Side-chain substitutions in a minibinder against an acyl carrier protein

The target was an acyl carrier protein from Anaerosolibacter carboniphilus. Its site was a largely helical surface, with hydrophobic side chains lying alongside acidic residues and adjoining loops. All structures and binding outcomes described here were computational predictions, and none was measured.

Target sequence: MLRNTTIKEMIQKSFDSLYESGMIENKIIATDDTVLIGPGSELDSVAFVTLFVDIEDRLRVETNEEIYLVLNEIHDFNPKENYLTVSVLIAFIENLLDGMR

Starting minibinder, 94 residues: QPFNLIFLLLSQLVVRFVRRQFGGNKELYKEALEVLEVYFGEFEAQPLTDKEYVEAFKELIEYVMEEFGVDDEEELEEIVEAMEELFEEEEENQ

The predicted pose of the binder on its target:
Amino acid sequence: MLRNTTIKEMIQKSFDSLYESGMIENKIIATDDTVLIGPGSELDSVAFVTLFVDIEDRLRVETNEEIYLVLNEIHDFNPKENYLTVSVLIAFIENLLDGMR
Amino acid sequence: QPFNLIFLLLSQLVVRFVRRQFGGNKELYKEALEVLEVYFGEFEAQPLTDKEYVEAFKELIEYVMEEFGVDDEEELEEIVEAMEELFEEEEENQ
Repeated sequence: MLRNTTIKEMIQKSFDSLYESGMIENKIIATDDTVLIGPGSELDSVAFVTLFVDIEDRLRVETNEEIYLVLNEIHDFNPKENYLTVSVLIAFIENLLDGMR
Repeated sequence: QPFNLIFLLLSQLVVRFVRRQFGGNKELYKEALEVLEVYFGEFEAQPLTDKEYVEAFKELIEYVMEEFGVDDEEELEEIVEAMEELFEEEEENQ
């Protein structure tokens, strides 16, 4: 089972991969407050979606399960806010992985 | 500014396809993502309806397959069906 710290490190690796592929011009540090969608985000739509797909691949490697980060489900998980942060994504992933046990 | 859900869901399908097809070749993957970046920007700049988004993304997939030499009609049909299912689900939620 992945820990919160390990999930954040995975997200950081995905940000680094985006930088290496040219999807973002500057390296982004994955902190709890880093905005993925909404005001304050440094990601355009293709970068955001590419980030999610890269995370899906990393999750598949670590768990040996097909895992999809479905935006409808993430939005329903945090319905109060019109933006999405790294901390919310981590909590969603933790919840998803707990459901697989 | 609220995000457009159908646009993002369709974008996920296309990027997953590109990652699956080209993720093993860094240069080809980067080229494919650059194409997507151009078209996603054009789609976001226009006030498209959900149906227009579905048609635009179908054309984008066909273009990417032709431009990058992907000849897999079965996968094309599966992606198109997934796009149609997303559209039908969004209509029901109106």

In the starting model, the binder's first helix laid L8, S11, Q12 and V15 against a patch formed by target F48, V49, T50, V53 and L71. Further along that helix, R16 formed a salt bridge with target E56, and R19 with target D54 and D57. The second helix covered target S21, M23 and V46, while binder F3, in a loop, rested on target I37. Each design was made from the best one so far, termed the current lead, and compared with it.

The L5H+R16W+R19H variant was predicted to be a far worse binder than the starting design. On the first helix, H5 gained a hydrogen bond to target N72, but W16 only grazed target V53 and Y68 and could not replace the salt bridge to E56. Binder H19 offered a hydrogen bond to target D57 where arginine had paired with D54 and D57. Removing positive charge opposite these acids was the likely cost, although the substitutions were not separated.

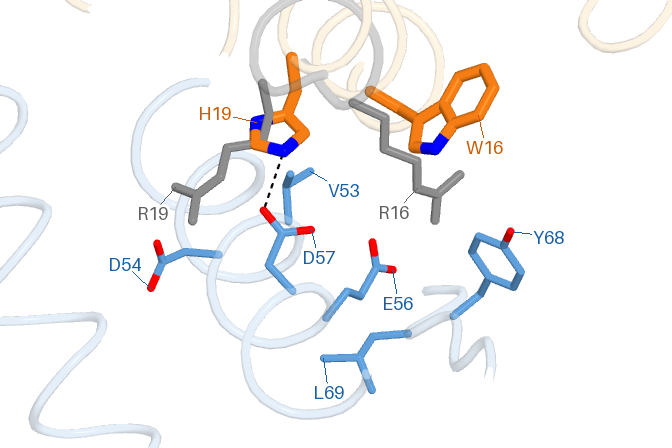
R16W and R19H near target V53, D54, E56, D57 and Y68, with old side chains in gray, new ones in orange and target residues in blue. Throughout, dashed lines are the polar contacts of just the one model drawn; only those that persist from model to model count as bonds in the text.

With F7E+Q12H+E37M, the modelled binder gripped the target less well. On the first helix, E7 lost the phenylalanine's contact with target S45, and H12 hydrogen-bonded to target E56 in place of the glutamine's bond to the L69 backbone. On the second helix, M37 removed a negative charge near target D44 and touched M23 instead of V46. Any relief of repulsion was apparently outweighed by losses along the first helix.

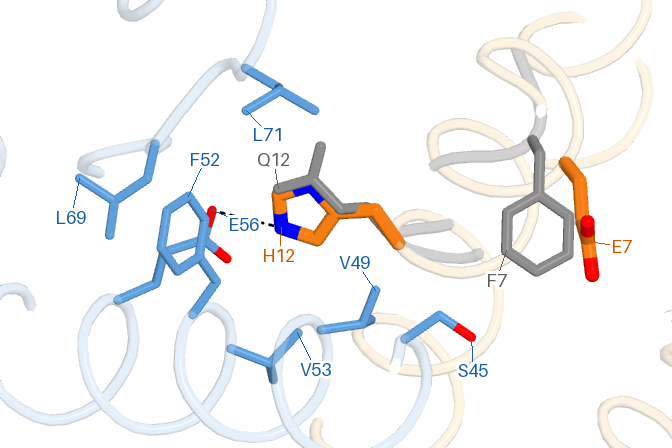
Q12H and F7E beside target S45, V49, F52, E56 and L69.

Of the current lead and the L9F+S11V+K30S variant, the better predicted binder was the lead. Binder F9, like the leucine before it, only brushed target L71, V11 remained against target V49, and S30 gave up the lysine's contact with target S21. Binder L5, Q12 and L33 also lost packing, suggesting that added bulk on the first helix disturbed how the binder was seated.

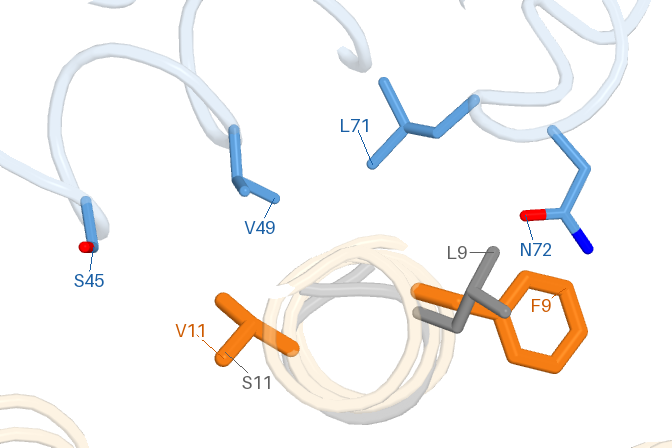
S11V and L9F with target S45, V49, L71 and N72.

The computed outcome for R16K+L33K+F40M, relative to the current lead, was a loss. Binder K16 kept its charge but no longer paired with target E56, lying near the like-charged target R60 instead. On the second helix, K33 traded contact with target T50 for V46 and a salt bridge to D44, while M40 stayed on target V46. The binder shifted as a whole, drawing L8 off target F48 and Q12 off the target L69 backbone, which may have cost more than the new pairing returned.

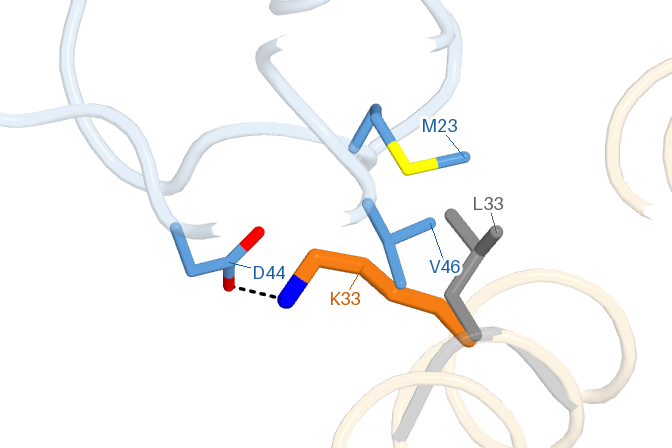
L33K near target M23, D44 and V46, with the old binder superimposed on the new pose.

S11A in the binder was expected to raise affinity for the target. Both serine and alanine lay against target V49 from the first helix, so no new partner explained the gain. A plausible reading was that a small nonpolar side chain suited this valine surface better than a hydroxyl, which is costly to withdraw from water. The bulkier valine tried earlier had come with other substitutions and could not be judged alone. S11A was carried forward.

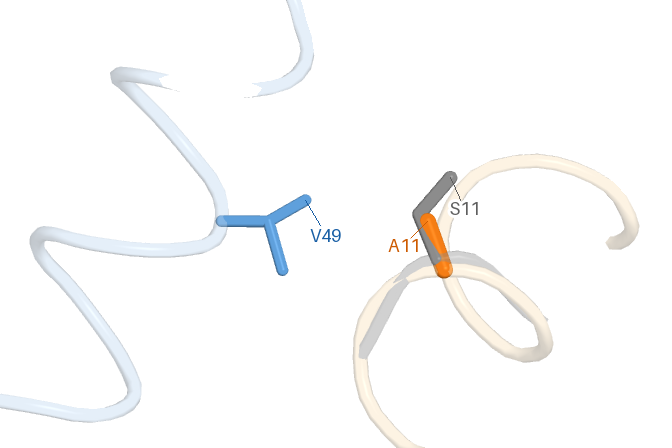
S11A opposite target V49.

The R19K+K30R+E37K variant looked, in the model, neither better nor worse than the current lead. Binder K19 preserved the salt bridges to target D54 and D57, R30 added a hydrogen bond to the backbone of target E20, and K37 stayed on target V46 without placing a like charge near D44. These seemingly favorable contacts brought no net benefit, and the substitutions were not retained.

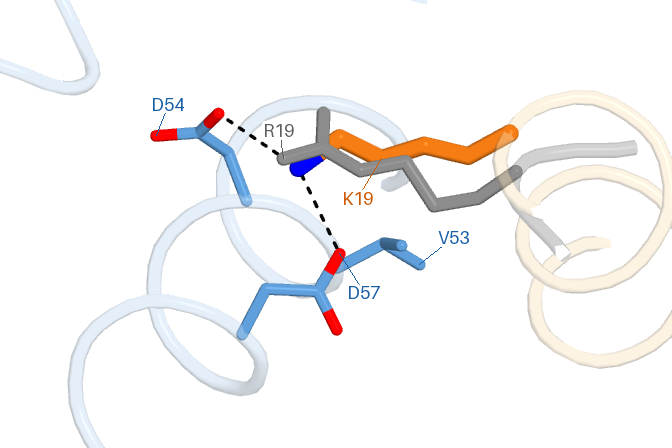
R19K with target V53, D54 and D57.

With R16Y+R19V+K30T, the binder was predicted to hold the target far more weakly. It could not be placed reliably on the target, so no new contacts could be read. The substitutions removed the arginines that had engaged target D54, E56 and D57, along with the lysine beside target S21, and the loss of that charge complementarity was a reasonable but unconfirmed explanation.

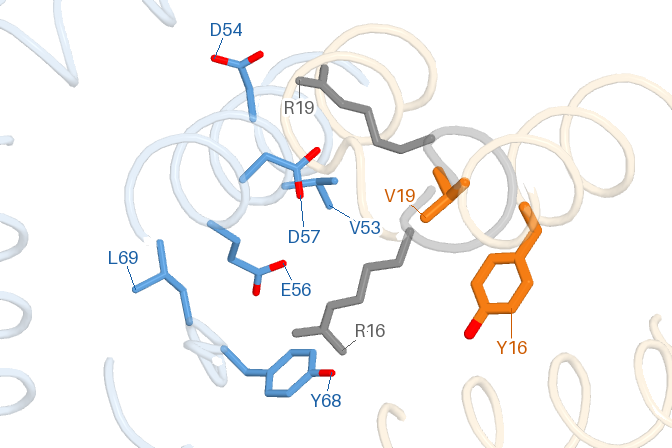
R16Y and R19V, with the variant superimposed on the earlier design's pose, near target V53, D54, E56, D57 and Y68.

Between the current lead and the variant carrying R19K alone, neither emerged as the better predicted binder. Lysine reproduced the arginine's packing against target V53 and D57 and its salt bridges to D54 and D57. Position 19 thus appeared to accept either long, positively charged side chain. The lead was unchanged.

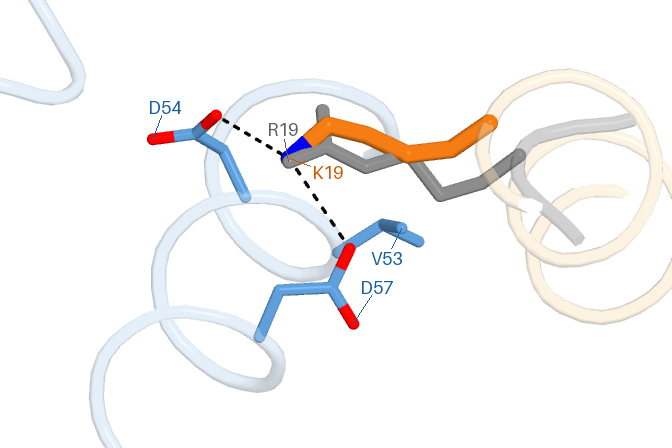
R19K facing target V53, D54 and D57.

For F3W, the predicted outcome against the current lead was a wash. In the binder loop, tryptophan kept the phenylalanine's contacts with target I37 and H75 and extended to L84. The larger ring reached more of the target without evident advantage and was not adopted.

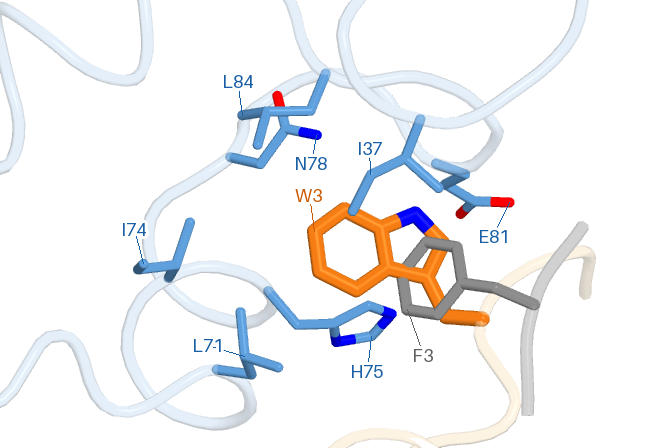
F3W among target residues including I37, H75 and L84.

K30E was expected to leave affinity essentially intact. Lysine on the second helix had rested against target S21, whereas glutamate scarcely reached it. Tolerance of a charge reversal suggested that this contact with an uncharged residue contributed little. The lead kept K30.

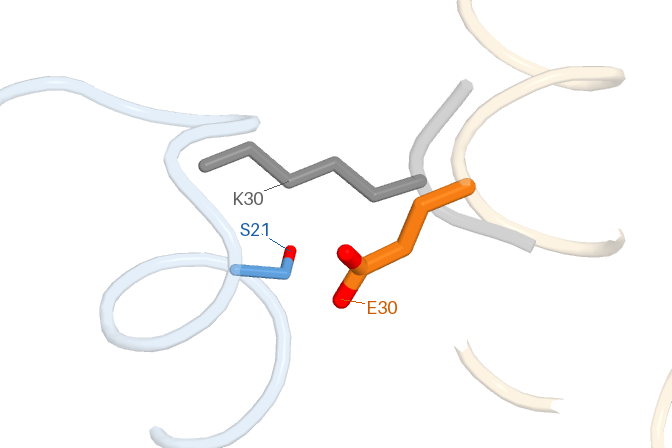
K30E next to target S21.

The F3H+L5V+R16D variant was modelled as a far worse binder than the current lead. Binder H3 lost the aromatic contact with target I37 and H75, and V5 only skimmed target N72 where leucine had lain on H75. Binder D16 set a negative charge beside target E56, replacing attraction with probable repulsion, and L8 also left target F48. The charge reversal was an obvious suspect, though the lost packing could have shared responsibility.

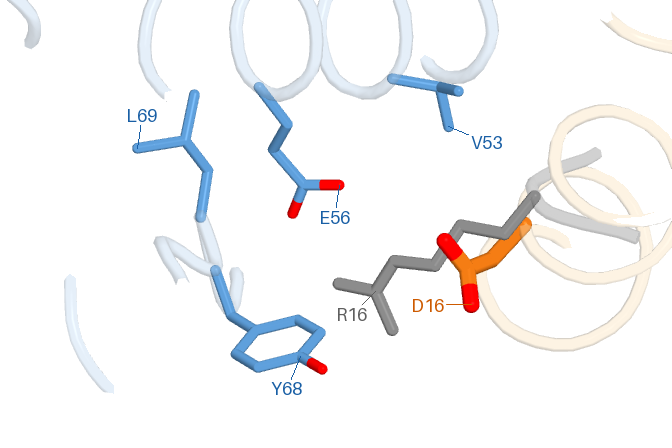
R16D near target V53, E56, Y68 and L69.

With L8I+Y29H+L36M, the predicted grip weakened. Binder I8 touched target V49 and L71 in addition to F48, while on the second helix H29 and M36 gave up faint contacts with target T50 and V46, respectively. Packing was also lost at binder V15, R19 and K30. The branched isoleucine may have altered the seating of the first helix, but its effect was not isolated.

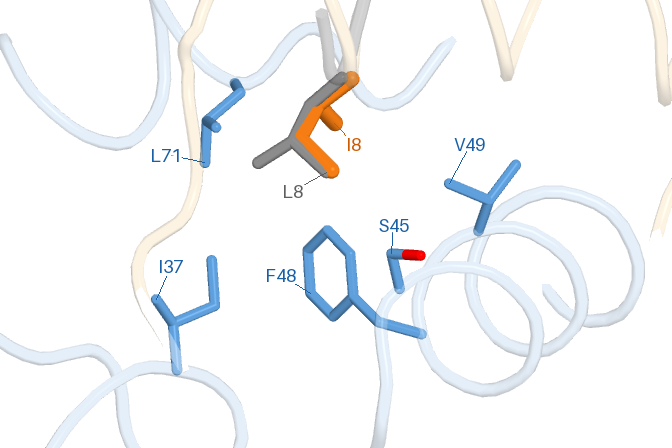
L8I surrounded by target I37, S45, F48, V49 and L71.

Of the current lead and the L9Q variant, the better predicted binder was the variant. Leucine on the first helix had lain against target L71 and N72; glutamine kept the L71 contact and hydrogen-bonded to the N72 backbone. Its amide probably helped by satisfying a polar group that leucine could only cover. L9Q joined S11A in the lead.

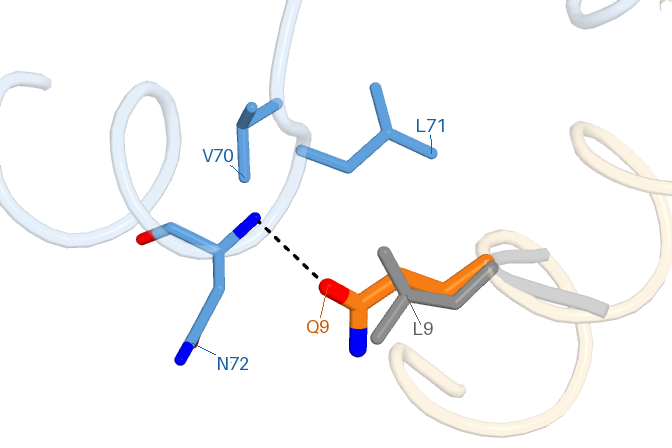
L9Q alongside target V70, L71 and N72.

The computed outcome for I6F+E37K+G41L, compared with the current lead, was a gain. Binder K37 kept contact with target V46 and removed the negative charge near D44. Positions 6 and 41, on the first and second helices, had no persistent target contact before or after, and binder F7 left target S45. Reduced repulsion may have helped, but E37K had also appeared in a neutral design, so the contacts did not fully explain the result. All three substitutions were carried forward.

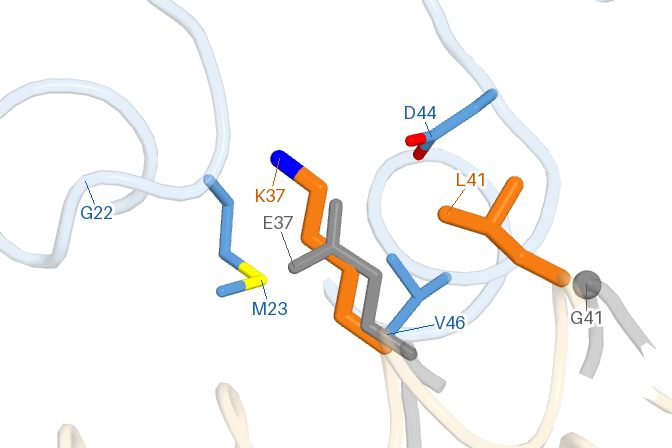
E37K and G41L near target G22, M23, D44 and V46.

F3P was expected to leave affinity about where it was. Proline in the binder loop still lay on target I37, although binder Q9 lost a hydrogen bond to target N72 and binder L33 left target T50. An aromatic ring therefore seemed dispensable here, provided some nonpolar contact remained. The lead retained F3.

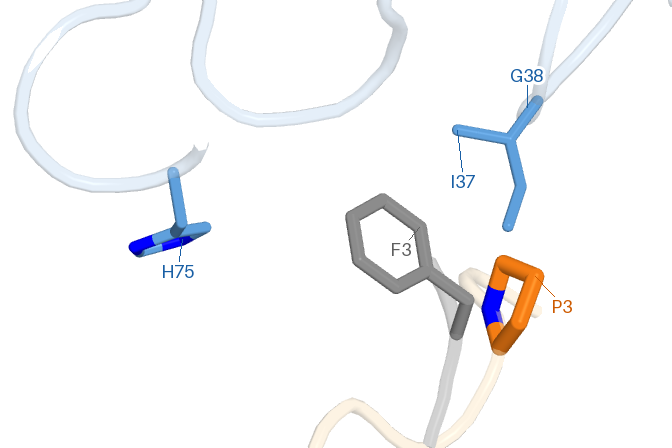
F3P with target I37, G38 and H75.

The R19K+K26E+F40I variant looked like a better binder than the current lead in the predictions. Binder K19 kept the salt bridge to target D54 but only packed against D57. On the second helix, I40 replaced phenylalanine on target V46, and position 26 made no lasting contact in either form. The unchanged binder R20 gained a salt bridge to target E66 and a hydrogen bond to Y68, so the benefit may have been indirect. No single substitution could be credited, and all three entered the lead.

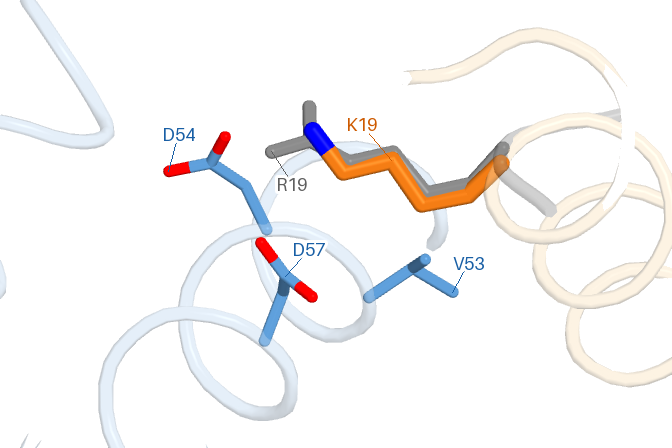
R19K beside target V53, D54 and D57.

With L8F+Q12L+V15I, all on the first helix, the binder was predicted to grip the target less well. F8 kept the leucine's partners and added target L71, whereas I15 lost target T50. L12 lay on target V49 and L71 but could not make the glutamine's hydrogen bonds to E56 and the L69 backbone, and binder Q9 lost its bond to the target N72 backbone. Added hydrophobic contact apparently did not compensate for these polar interactions, and the lead stood.

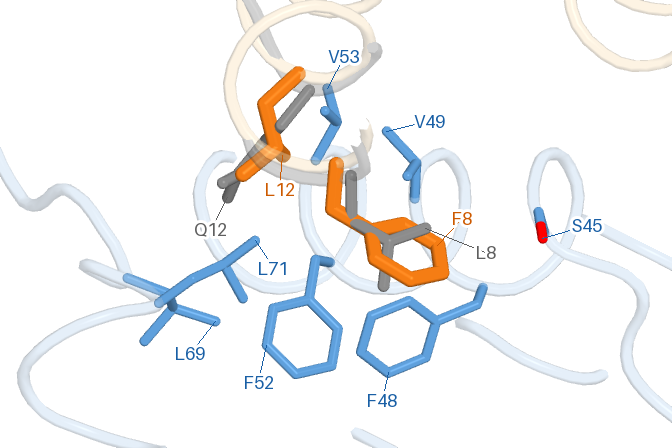
Q12L and L8F near target S45, F48, V49, L69 and L71.

The best design overall carried I6F+L9Q+S11A+R19K+K26E+E37K+F40I+G41L. It was predicted to bind far better than the starting design, and its interface was modelled with confidence.

Final sequence: QPFNLFFLQLAQLVVRFVKRQFGGNEELYKEALEVLKVYILEFEAQPLTDKEYVEAFKELIEYVMEEFGVDDEEELEEIVEAMEELFEEEEENQ

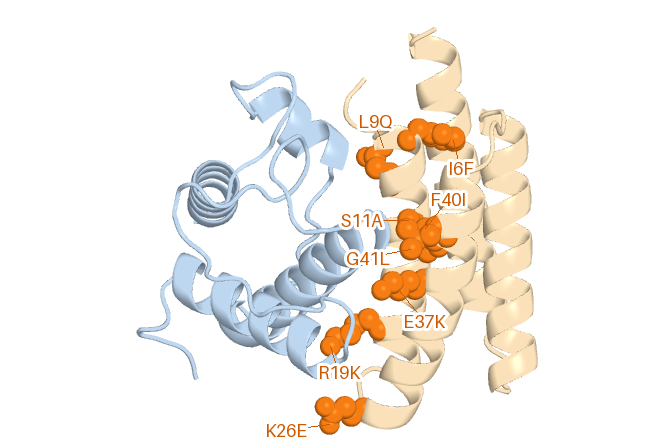
The final complex, with the target in pale blue, the binder in pale orange and the side chains that differ from the start as orange spheres.

Taken together, the predictions favored a first helix that matched both the hydrophobic and the acidic parts of the site. Binder L8, a small A11 and V15 covered the patch around target F48, V49 and V53, while glutamines at binder positions 9 and 12 hydrogen-bonded to the target backbone at N72 and L69. Opposite the target's acids, the favored arrangement was arginine at 16 for E56, arginine or lysine at 19 for D54 and D57, and arginine at 20 for E66. On the second helix of the final model, L33 covered target M23 and T50, and K37, I40 and L41 gathered around target V46. Binder position 30 tolerated either charge, and position 3 accepted phenylalanine, tryptophan or proline.

The predictions disfavored designs that replaced binder R16, even with lysine, and most strongly those that removed its positive charge. Designs that replaced Q12 or exchanged L8 for isoleucine or phenylalanine also fared worse. These cautions rested on combined substitutions, whereas the predicted benefits of alanine at 11 and glutamine at 9 were each seen in isolation.